Biochemist: The target is thioredoxin from Paenibacillus, a small redox protein, with this sequence: MPIVELTDATFEEHIRKHPIVLVEFWAPWCKPCTAMTPVMEQLAAEAGGRASIAACNADVNFVAAVRYQLQGIPSLMVFKEGREFARKVGTQPLSVLLGMIESAHEADF

The starting binder is a nanobody, numbered sequentially along its chain: QLQLVESGGGLVQAGGSMRLSCAASRNIDYVGMGWHRQAPGKQRELVAKIRDDSTDYADSVKGRFTISRDNTKNTVYLQMNSLKVEDTAVYYCAAFDGREARAYWGQGTQVTVSS

Predicted structure:
């Protein structure tokens, strides 16, 4: 499953439209963010049917970054039913991201 | 830390003009800046954003509002012309400092447009 690119124009519609969305906030100048590329590809392959896997370049889509009050990148956020369910700041291993998605499936929100 | 202080709000008649200012506590070179607004009972929405020379506007304000910045004063402006009653809202200044990867908000300033 391809990773969905989100922009300031598409962000809110996407999280409303899909029951569970995991978003990576990143930027081209962010060196730790490059370590997330293979992790996000693996996540999309393993969990793309259980959640929408997305990425948002916060440097150019900074409206989303301010709306969700980013306090660092990479930031990994899970949205459930259009609302932020969980976040982690900094690079994360695949197992953590899979766990965040599973927790969102299990929660009554 | 980046502090943002809005000013210039108040009461204005429909068809009138008003300019909002957002003073930043430090240098805003390379900082993405924007104005958002929240009308009673509504979600906060983007009004205008600026980074470097690039600007963008909500459809509802295009042609009437202009965002600008003066980096020597660390200040961002919103010039609002041809004001309508539906422009009534609390207007918030927001910033995203890309180097820190951090978002900041001001406290807001009320704009009330009377018919």
């Amino acid at each position: 499953m391809p990773i969905v690119e989100l922009t300031d124009a598409t962000f809110e519609e996407h999280i409303r439209k899909h029951p569970i969305v995991l978003v990576e906030f990143w930027a081209p100048w962010c060196k730790p963010c490059t370590a997330m590329t293979p992790v996000m590809e693996q996540l999309a392959a393993e969990a793309g049917g259980r959640a929408s896997i997305a990425a948002c370049n916060a440097d150019v889509n900074f409206v989303a970054a301010v709306r969700y009050q980013l306090q660092g990148i990479p930031s990994l956020m899970v949205f459930k039913e259009g609302r932020e369910f969980a976040r982690k700041v900094g690079t994360q291993p695949l197992s953590v991201l899979l766990g965040m998605i599973e927790s969102a499936h299990e929660a009554d929100f | 830390q980046l502090q943002l202080v809005e000013s210039g709000g108040g009461l204005v008649q429909a068809g009138g003009s008003m300019r909002l200012s957002c003073a930043a506590s430090r240098n805003i070179d390379y900082v993405g800046m924007g104005w958002h607004r929240q009308a009673p009972g509504k979600q906060r929405e983007l009004v205008a954003k600026i980074r470097d020379d690039s600007t963008d506007y909500a459809d509802s304000v295009k042609g009437r509002f202009t965002i600008s910045r003066d980096n020597t004063k660390n200040t961002v402006y919103l010039q609002m012309n041809s004001l309508k009653v539906e422009d009534t809202a609390v207007y918030y200044c927001a910033a995203f400092d890309g180097r820190e990867a951090r978002a900041y908000w001001g406290q807001g300033t009320q704009v009330t447009v009377s018919s």

Where does it sit?

Structural biologist: On a target helix carrying Phe62, Val63 and Val66, and on the neighbouring loops, which include Asp59 and Leu70 through Ile73. Every structure and binding effect here, however plausible, is computed rather than measured.

Biochemist: What do the binder replacements Gly32Ile in CDR1 and Arg102Met in CDR3 do?

Structural biologist: Gly32 only grazes target Phe62, while Arg102 lies against target Gln71 and hydrogen-bonds to it. This candidate ranks far better and becomes the parent sequence for further replacements. Ile32 and binder Leu46 now rest on Phe62, and Met102 stays against Gln71 without the hydrogen bond. Binder Arg51 leaves Phe62, and binder Lys49 loses a salt bridge to target Asp8. Burying the aromatic ring in hydrocarbon probably helps, though the two replacements cannot be credited separately.

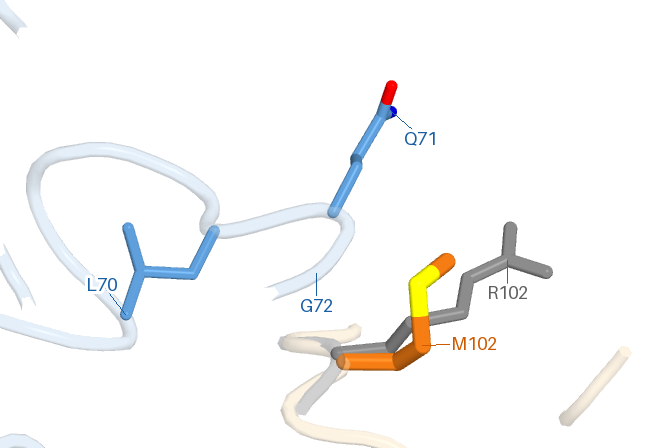
Arg102Met beside target Leu70, Gln71 and Gly72, with the old side chain gray, the new one orange and target residues blue. Only one of the repeated predictions is pictured each time, with dashes for its possible hydrogen bonds; some don't hold up in repeat predictions, and the text doesn't count them.

Biochemist: What about Met33Ile with Ala95Asp?

Structural biologist: Both original residues lightly touch target Phe62, and Ala95 also brushes target Val66. The predicted effect is strongly negative. No reliable pose emerges, so new contacts are unknown, but a carboxylate beside this hydrophobic patch could be costly to bury.

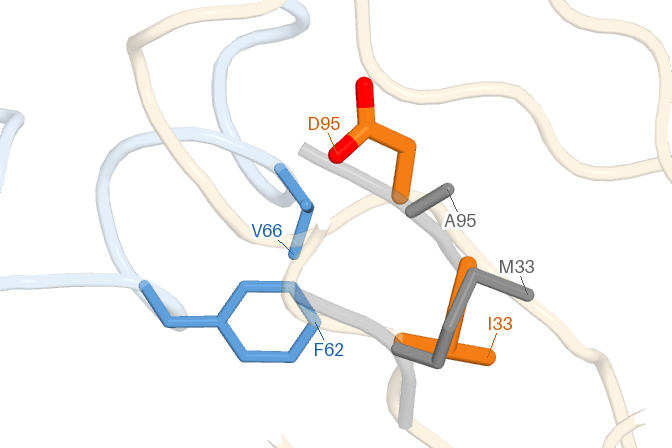
Met33Ile and Ala95Asp overlaid on the parent pose, near target Phe62 and Val66.

Biochemist: And Ile32Leu with Arg51Leu?

Structural biologist: Ile32 rests on target Phe62. Arg51, in CDR2, holds target Asp59 through a salt bridge and a hydrogen bond to its backbone. The candidate ranks far worse than the parent, and its placement is uncertain. Leucine can supply neither polar interaction, a plausible cause, although the altered branching at 32 may contribute.

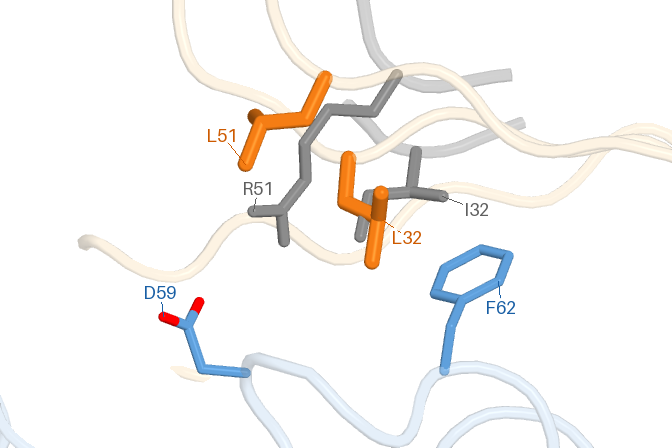
Ile32Leu and Arg51Leu with target Asp59 and Phe62.

Biochemist: How do Met33Phe and Met102Ser fare together?

Structural biologist: Met33 scarcely reaches target Phe62, and Met102 lies against target Gln71. The pair outperforms the parent in silico, so both are carried forward. Phe33 still only brushes Phe62, and Ser102 skims target Leu70, Gln71 and Gly72. These contacts do not explain the gain; perhaps phenylalanine supports CDR1 from within the nanobody.

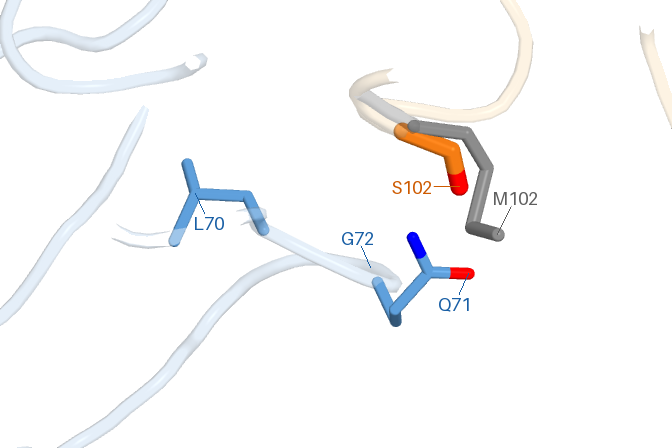
Met102Ser beside target Leu70, Gln71 and Gly72.

Biochemist: What happens with Ile32Tyr alone?

Structural biologist: It replaces the aliphatic contact with target Phe62, and the candidate is predicted to bind much more weakly. Yet Tyr32 keeps that contact and adds a hydrogen bond to target Asp59. Binder Arg51 also settles against Asp59, and binder Lys49 regains its salt bridge to target Asp8. The contacts give no clear reason for the loss, though accommodating a rigid, polar ring may cost more than they return.

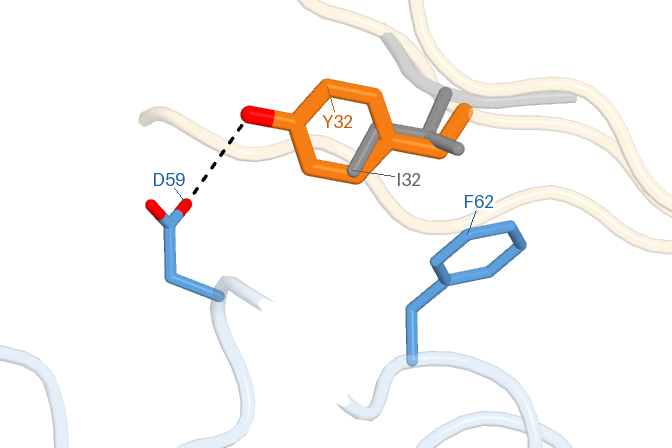
Ile32Tyr with target Asp59 and Phe62.

Biochemist: And Gly34Phe, further along CDR1?

Structural biologist: Gly34 makes only glancing contact with target Phe62. This candidate ranks far worse. The new ring reaches target Phe62, Val63 and Val66, but binder Arg51 loses both bonds to target Asp59, and binder Lys49 comes off Phe62. The added bulk seems to rearrange the interface, gaining hydrophobic contact at the expense of a polar anchor.

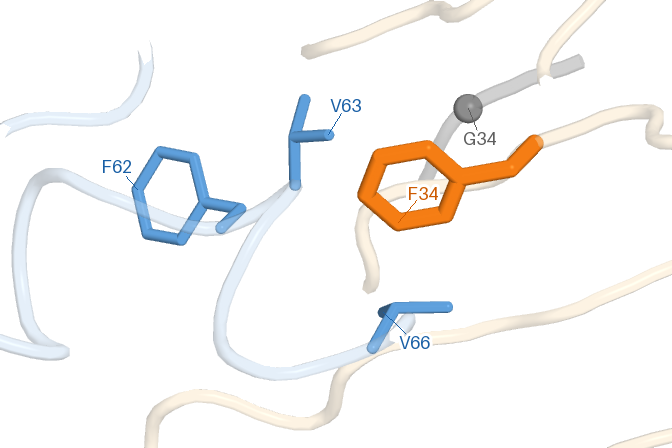
Gly34Phe with target Phe62, Val63 and Val66.

Biochemist: In CDR3, what about Ser102Val with Ala103Tyr?

Structural biologist: Ser102 skims the target loop around Gln71. Ala103 nestles against target Val66 and Gln69, and its backbone hydrogen-bonds to Gln71 and the backbone of Leu70. The pair badly underperforms in silico, with no dependable pose. Backbone pairing needs a close approach, which tyrosine may obstruct, though valine could share the blame.

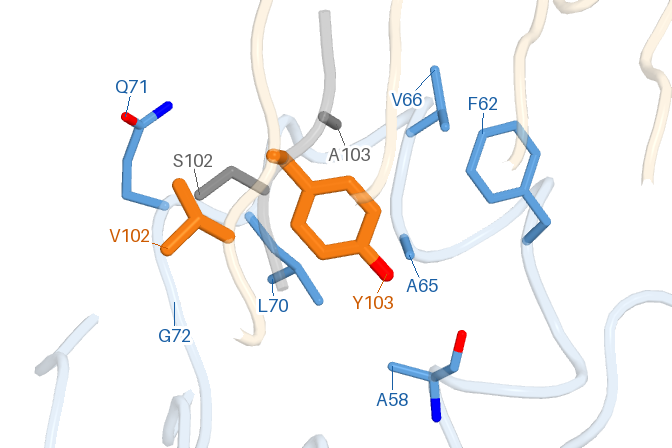
Ser102Val and Ala103Tyr near target Val66, Leu70, Gln71 and Gly72.

Biochemist: What does Ile32Met do?

Structural biologist: Again the starting point is isoleucine against target Phe62. The ranking is essentially unchanged, and the parent sequence keeps Ile32. Methionine covers the same ring, suggesting that a flexible hydrophobic side chain of similar size can do the same job.

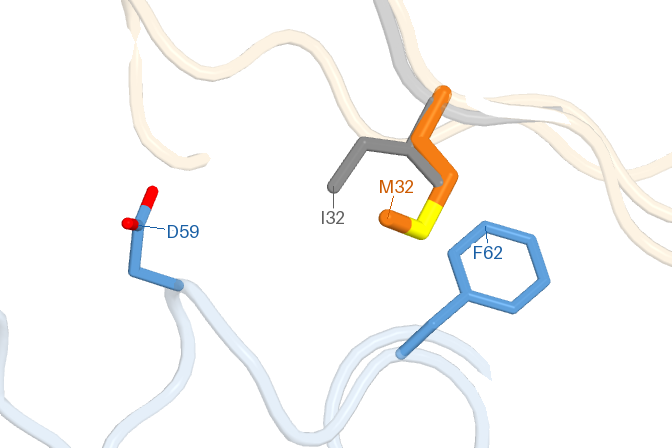
Ile32Met with target Asp59 and Phe62.

Biochemist: And Phe96Leu together with Ala101Ser?

Structural biologist: Phe96 sits among target Ala58, Phe62, Ala65 and Leu70. Ala101 touches target Gly72 and Ile73, with a hydrogen bond between its backbone and that of Gly72. The predicted effect is strongly negative, and the binder cannot be placed reliably. Leucine may underfill the ring's hydrophobic niche, or serine's hydroxyl may disturb the close loop contact.

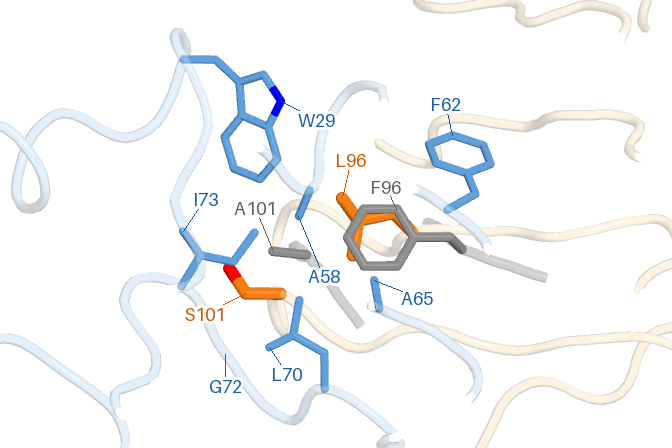
Phe96Leu and Ala101Ser with target Ala58, Phe62, Ala65, Leu70, Gly72 and Ile73.

Biochemist: How about Ala94Phe?

Structural biologist: Ala94 sits directly against target Val66. With phenylalanine there, the nanobody is predicted to bind far more weakly. There is no trustworthy pose to inspect, but a space that suits a methyl group probably cannot take a whole ring.

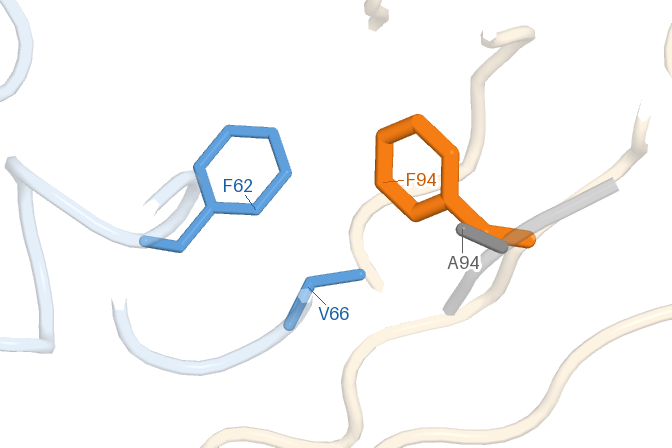
Ala94Phe near target Phe62 and Val66.

Biochemist: What comes of Arg51Phe with Gly98Glu?

Structural biologist: Arg51 makes its polar bonds to target Asp59, while Gly98 in CDR3 just brushes target Trp29. The candidate ranks far worse. The binder shifts, and neither new residue keeps a consistent target contact. Removing a positive charge and adding a negative one plausibly both work against an approach to Asp59.

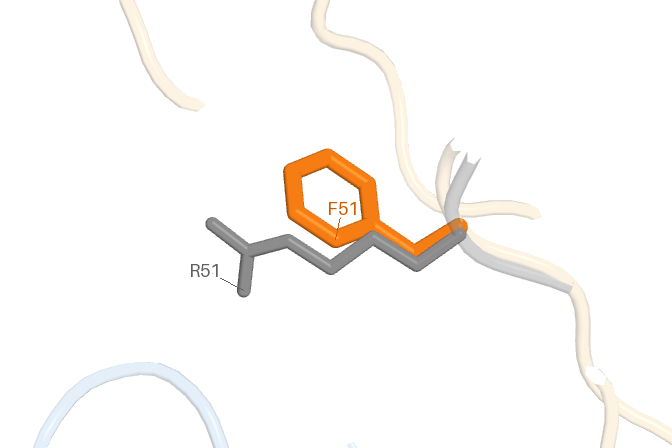
Arg51Phe, with the parent binder overlaid on the new pose and no target residue close enough to draw.

Biochemist: And if Gly98Glu is paired with Ile32Leu?

Structural biologist: The contacts at stake are Gly98's light touch on target Trp29 and Ile32's on target Phe62, which is firmer. This pair falls far below the parent in silico. Leu32 still lies on Phe62, but Glu98 comes close to target Asp59. Repulsion between the carboxylates is a likely cause, although neither replacement is tested alone.

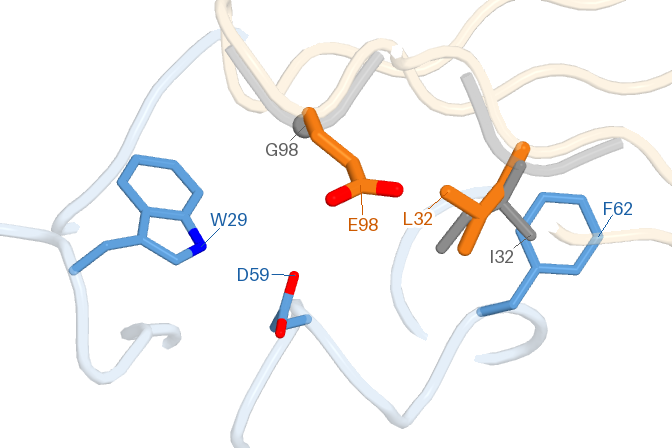
Ile32Leu and Gly98Glu with target Trp29, Asp59 and Phe62.

Biochemist: What is the effect of Phe33Gly?

Structural biologist: Phe33 has only marginal contact with target Phe62. The predicted effect is large and negative. Gly33 is similarly marginal, and binder Lys49 even regains its salt bridge to target Asp8, so the contacts do not account for it. Glycine may leave a cavity in the nanobody or loosen the loop that presents Ile32.

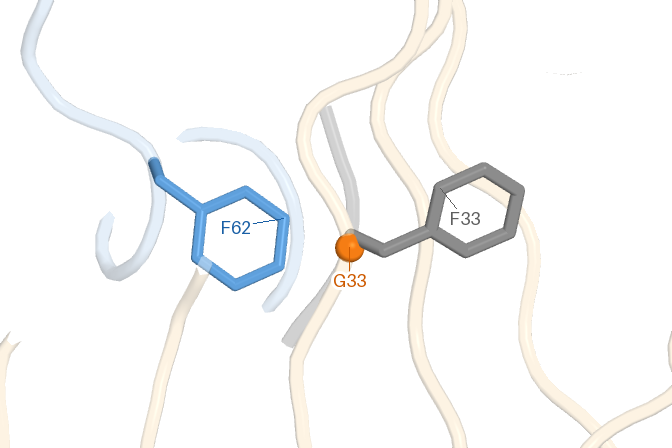
Phe33Gly near target Phe62.

Biochemist: How does Gly98Leu compare?

Structural biologist: Gly98 sits at the fringe of the interface, grazing target Trp29. The candidate is predicted to bind more tightly and becomes the parent sequence. Leu98 touches target Trp29 and Asp59 only lightly, so the reason is uncertain. It may add a little hydrophobic cover or restrain CDR3, without bringing glutamate's charge toward Asp59.

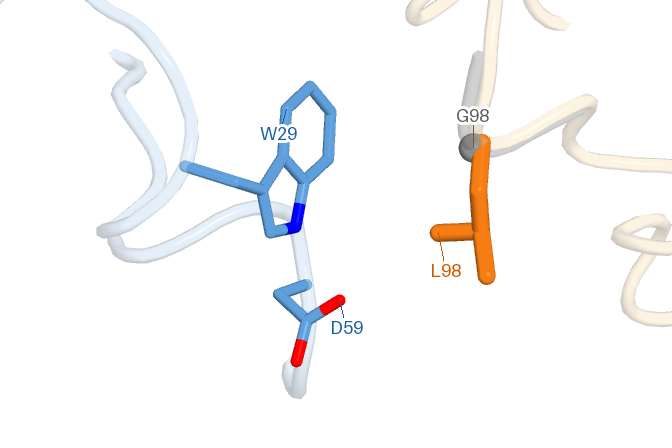
Gly98Leu with target Trp29 and Asp59.

Biochemist: What about Gly34Tyr with Ala95Met?

Structural biologist: Both small residues skim target Phe62, and Ala95 skims target Val66 too. The pair ranks far worse than the new parent and gives no convincing pose. Crowding against the helix would fit the result for Gly34Phe, though methionine's share is unknown.

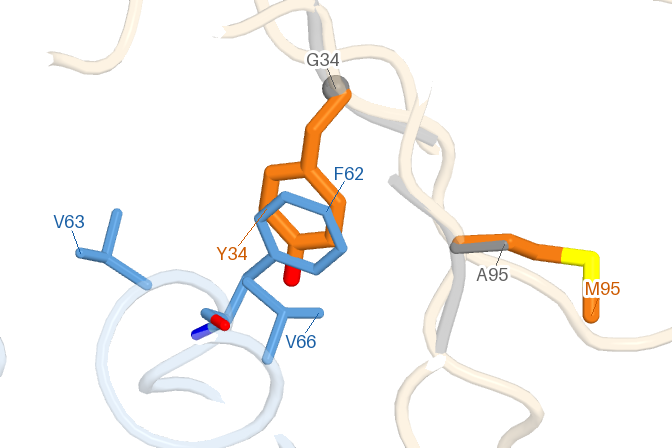
Gly34Tyr and Ala95Met overlaid on the parent pose, near target Phe62, Val63 and Val66.

Biochemist: And Arg51Lys with Ala103Lys?

Structural biologist: Arg51 bonds to target Asp59, and Ala103 fits against target Val66 and Gln69 while its backbone pairs with the adjoining loop. Predicted binding is much weaker, and the pose is unresolved. Lysine keeps the charge at 51 but lacks arginine's broad array of hydrogen-bond donors, while at 103 it puts a long, charged chain in close quarters. Either could be responsible.

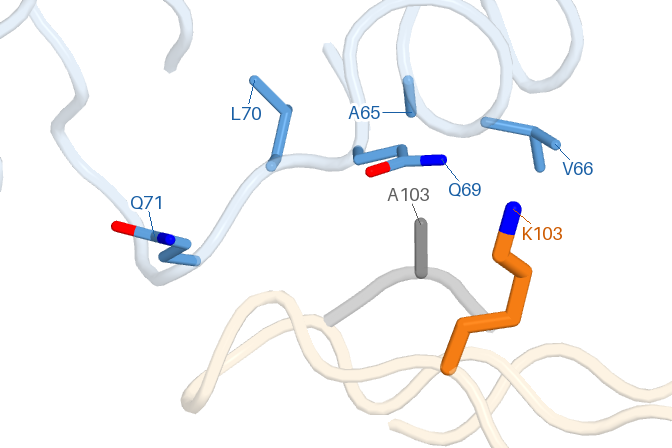
Ala103Lys with target Ala65, Val66, Gln69, Leu70 and Gln71.

Biochemist: What does Phe96Tyr do?

Structural biologist: It adds a hydroxyl to the ring that lies among target Ala58, Phe62, Ala65 and Leu70. The candidate underperforms in silico by a wide margin. Tyr96 keeps those neighbours, but binder Arg51 loses its salt bridge to target Asp59. The hydroxyl is probably hard to bury in this nonpolar niche and may nudge the nearby interface out of line.

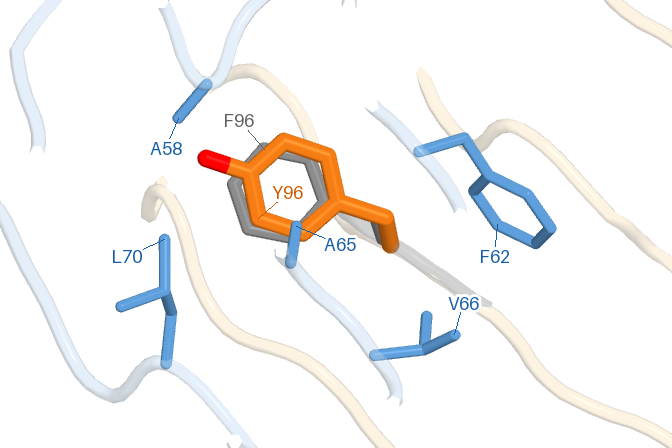
Phe96Tyr among target Ala58, Phe62, Ala65, Val66 and Leu70.

Biochemist: And Ile32Tyr combined with Phe33Ile?

Structural biologist: Ile32 leans on target Phe62, which Phe33 hardly reaches. The candidate ranks far worse. The new residues keep much the same contacts, which leaves the loss unexplained, although it agrees with the result for Ile32Tyr alone.

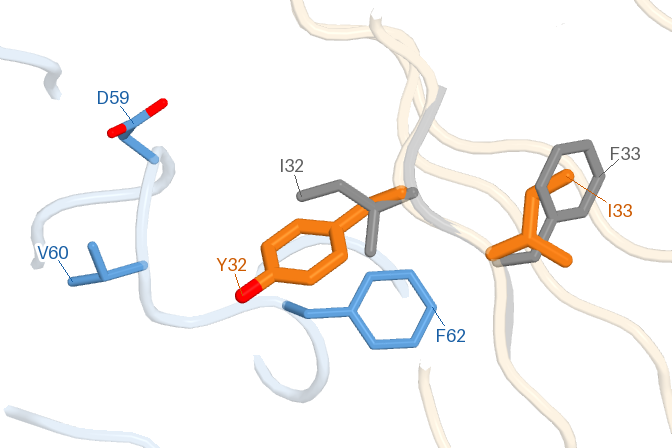
Ile32Tyr and Phe33Ile with target Asp59, Val60 and Phe62.

Biochemist: Which design ranks best overall?

Structural biologist: The one carrying Gly32Ile, Met33Phe, Gly98Leu and Arg102Ser, with position 102 reached by way of methionine. It ranks far better than the starting nanobody, and its interface is confidently predicted. Its sequence is: QLQLVESGGGLVQAGGSMRLSCAASRNIDYVIFGWHRQAPGKQRELVAKIRDDSTDYADSVKGRFTISRDNTKNTVYLQMNSLKVEDTAVYYCAAFDLREASAYWGQGTQVTVSS

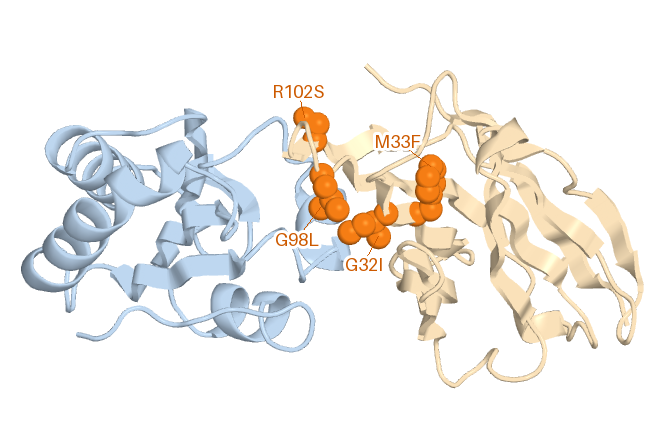
The final complex, with the target pale blue, the binder pale orange and side chains that differ from the start as orange spheres.

Biochemist: So what does this target want from a binder?

Structural biologist: The predictions favor close-fitting hydrophobic cover for its helix. Binder Phe96 fills the niche beside target Phe62, and isoleucine or methionine at binder position 32 lies on that ring, as does binder Lys49. From the nanobody framework, Leu46 meets target Val63, and Trp105 rests on target Val66 and hydrogen-bonds to its backbone, though none of Leu46, Lys49 and Trp105 is varied here.

Polar anchors flank that patch. Binder Arg51 holds target Asp59 on one side, while the backbones of binder Ala101 and Ala103 pair with target Gly72 and Leu70 on the other. The predictions favor keeping these residues, with the caveat that each is only replaced alongside another. They also favor small residues at binder positions 34 and 94, and perhaps 95, along with phenylalanine at 33 and leucine at 98 despite their slight contacts. Serine suffices at 102, where it rests against target Gln71 in the final model.

What they disfavor is bulk where the chains approach closely, tyrosine at binder position 32 or 96, glycine at 33, and probably negative charge near target Asp59 or the hydrophobic helix face. Extra contacts alone do not earn a better ranking: the favored designs cover the helix while leaving both polar anchors intact.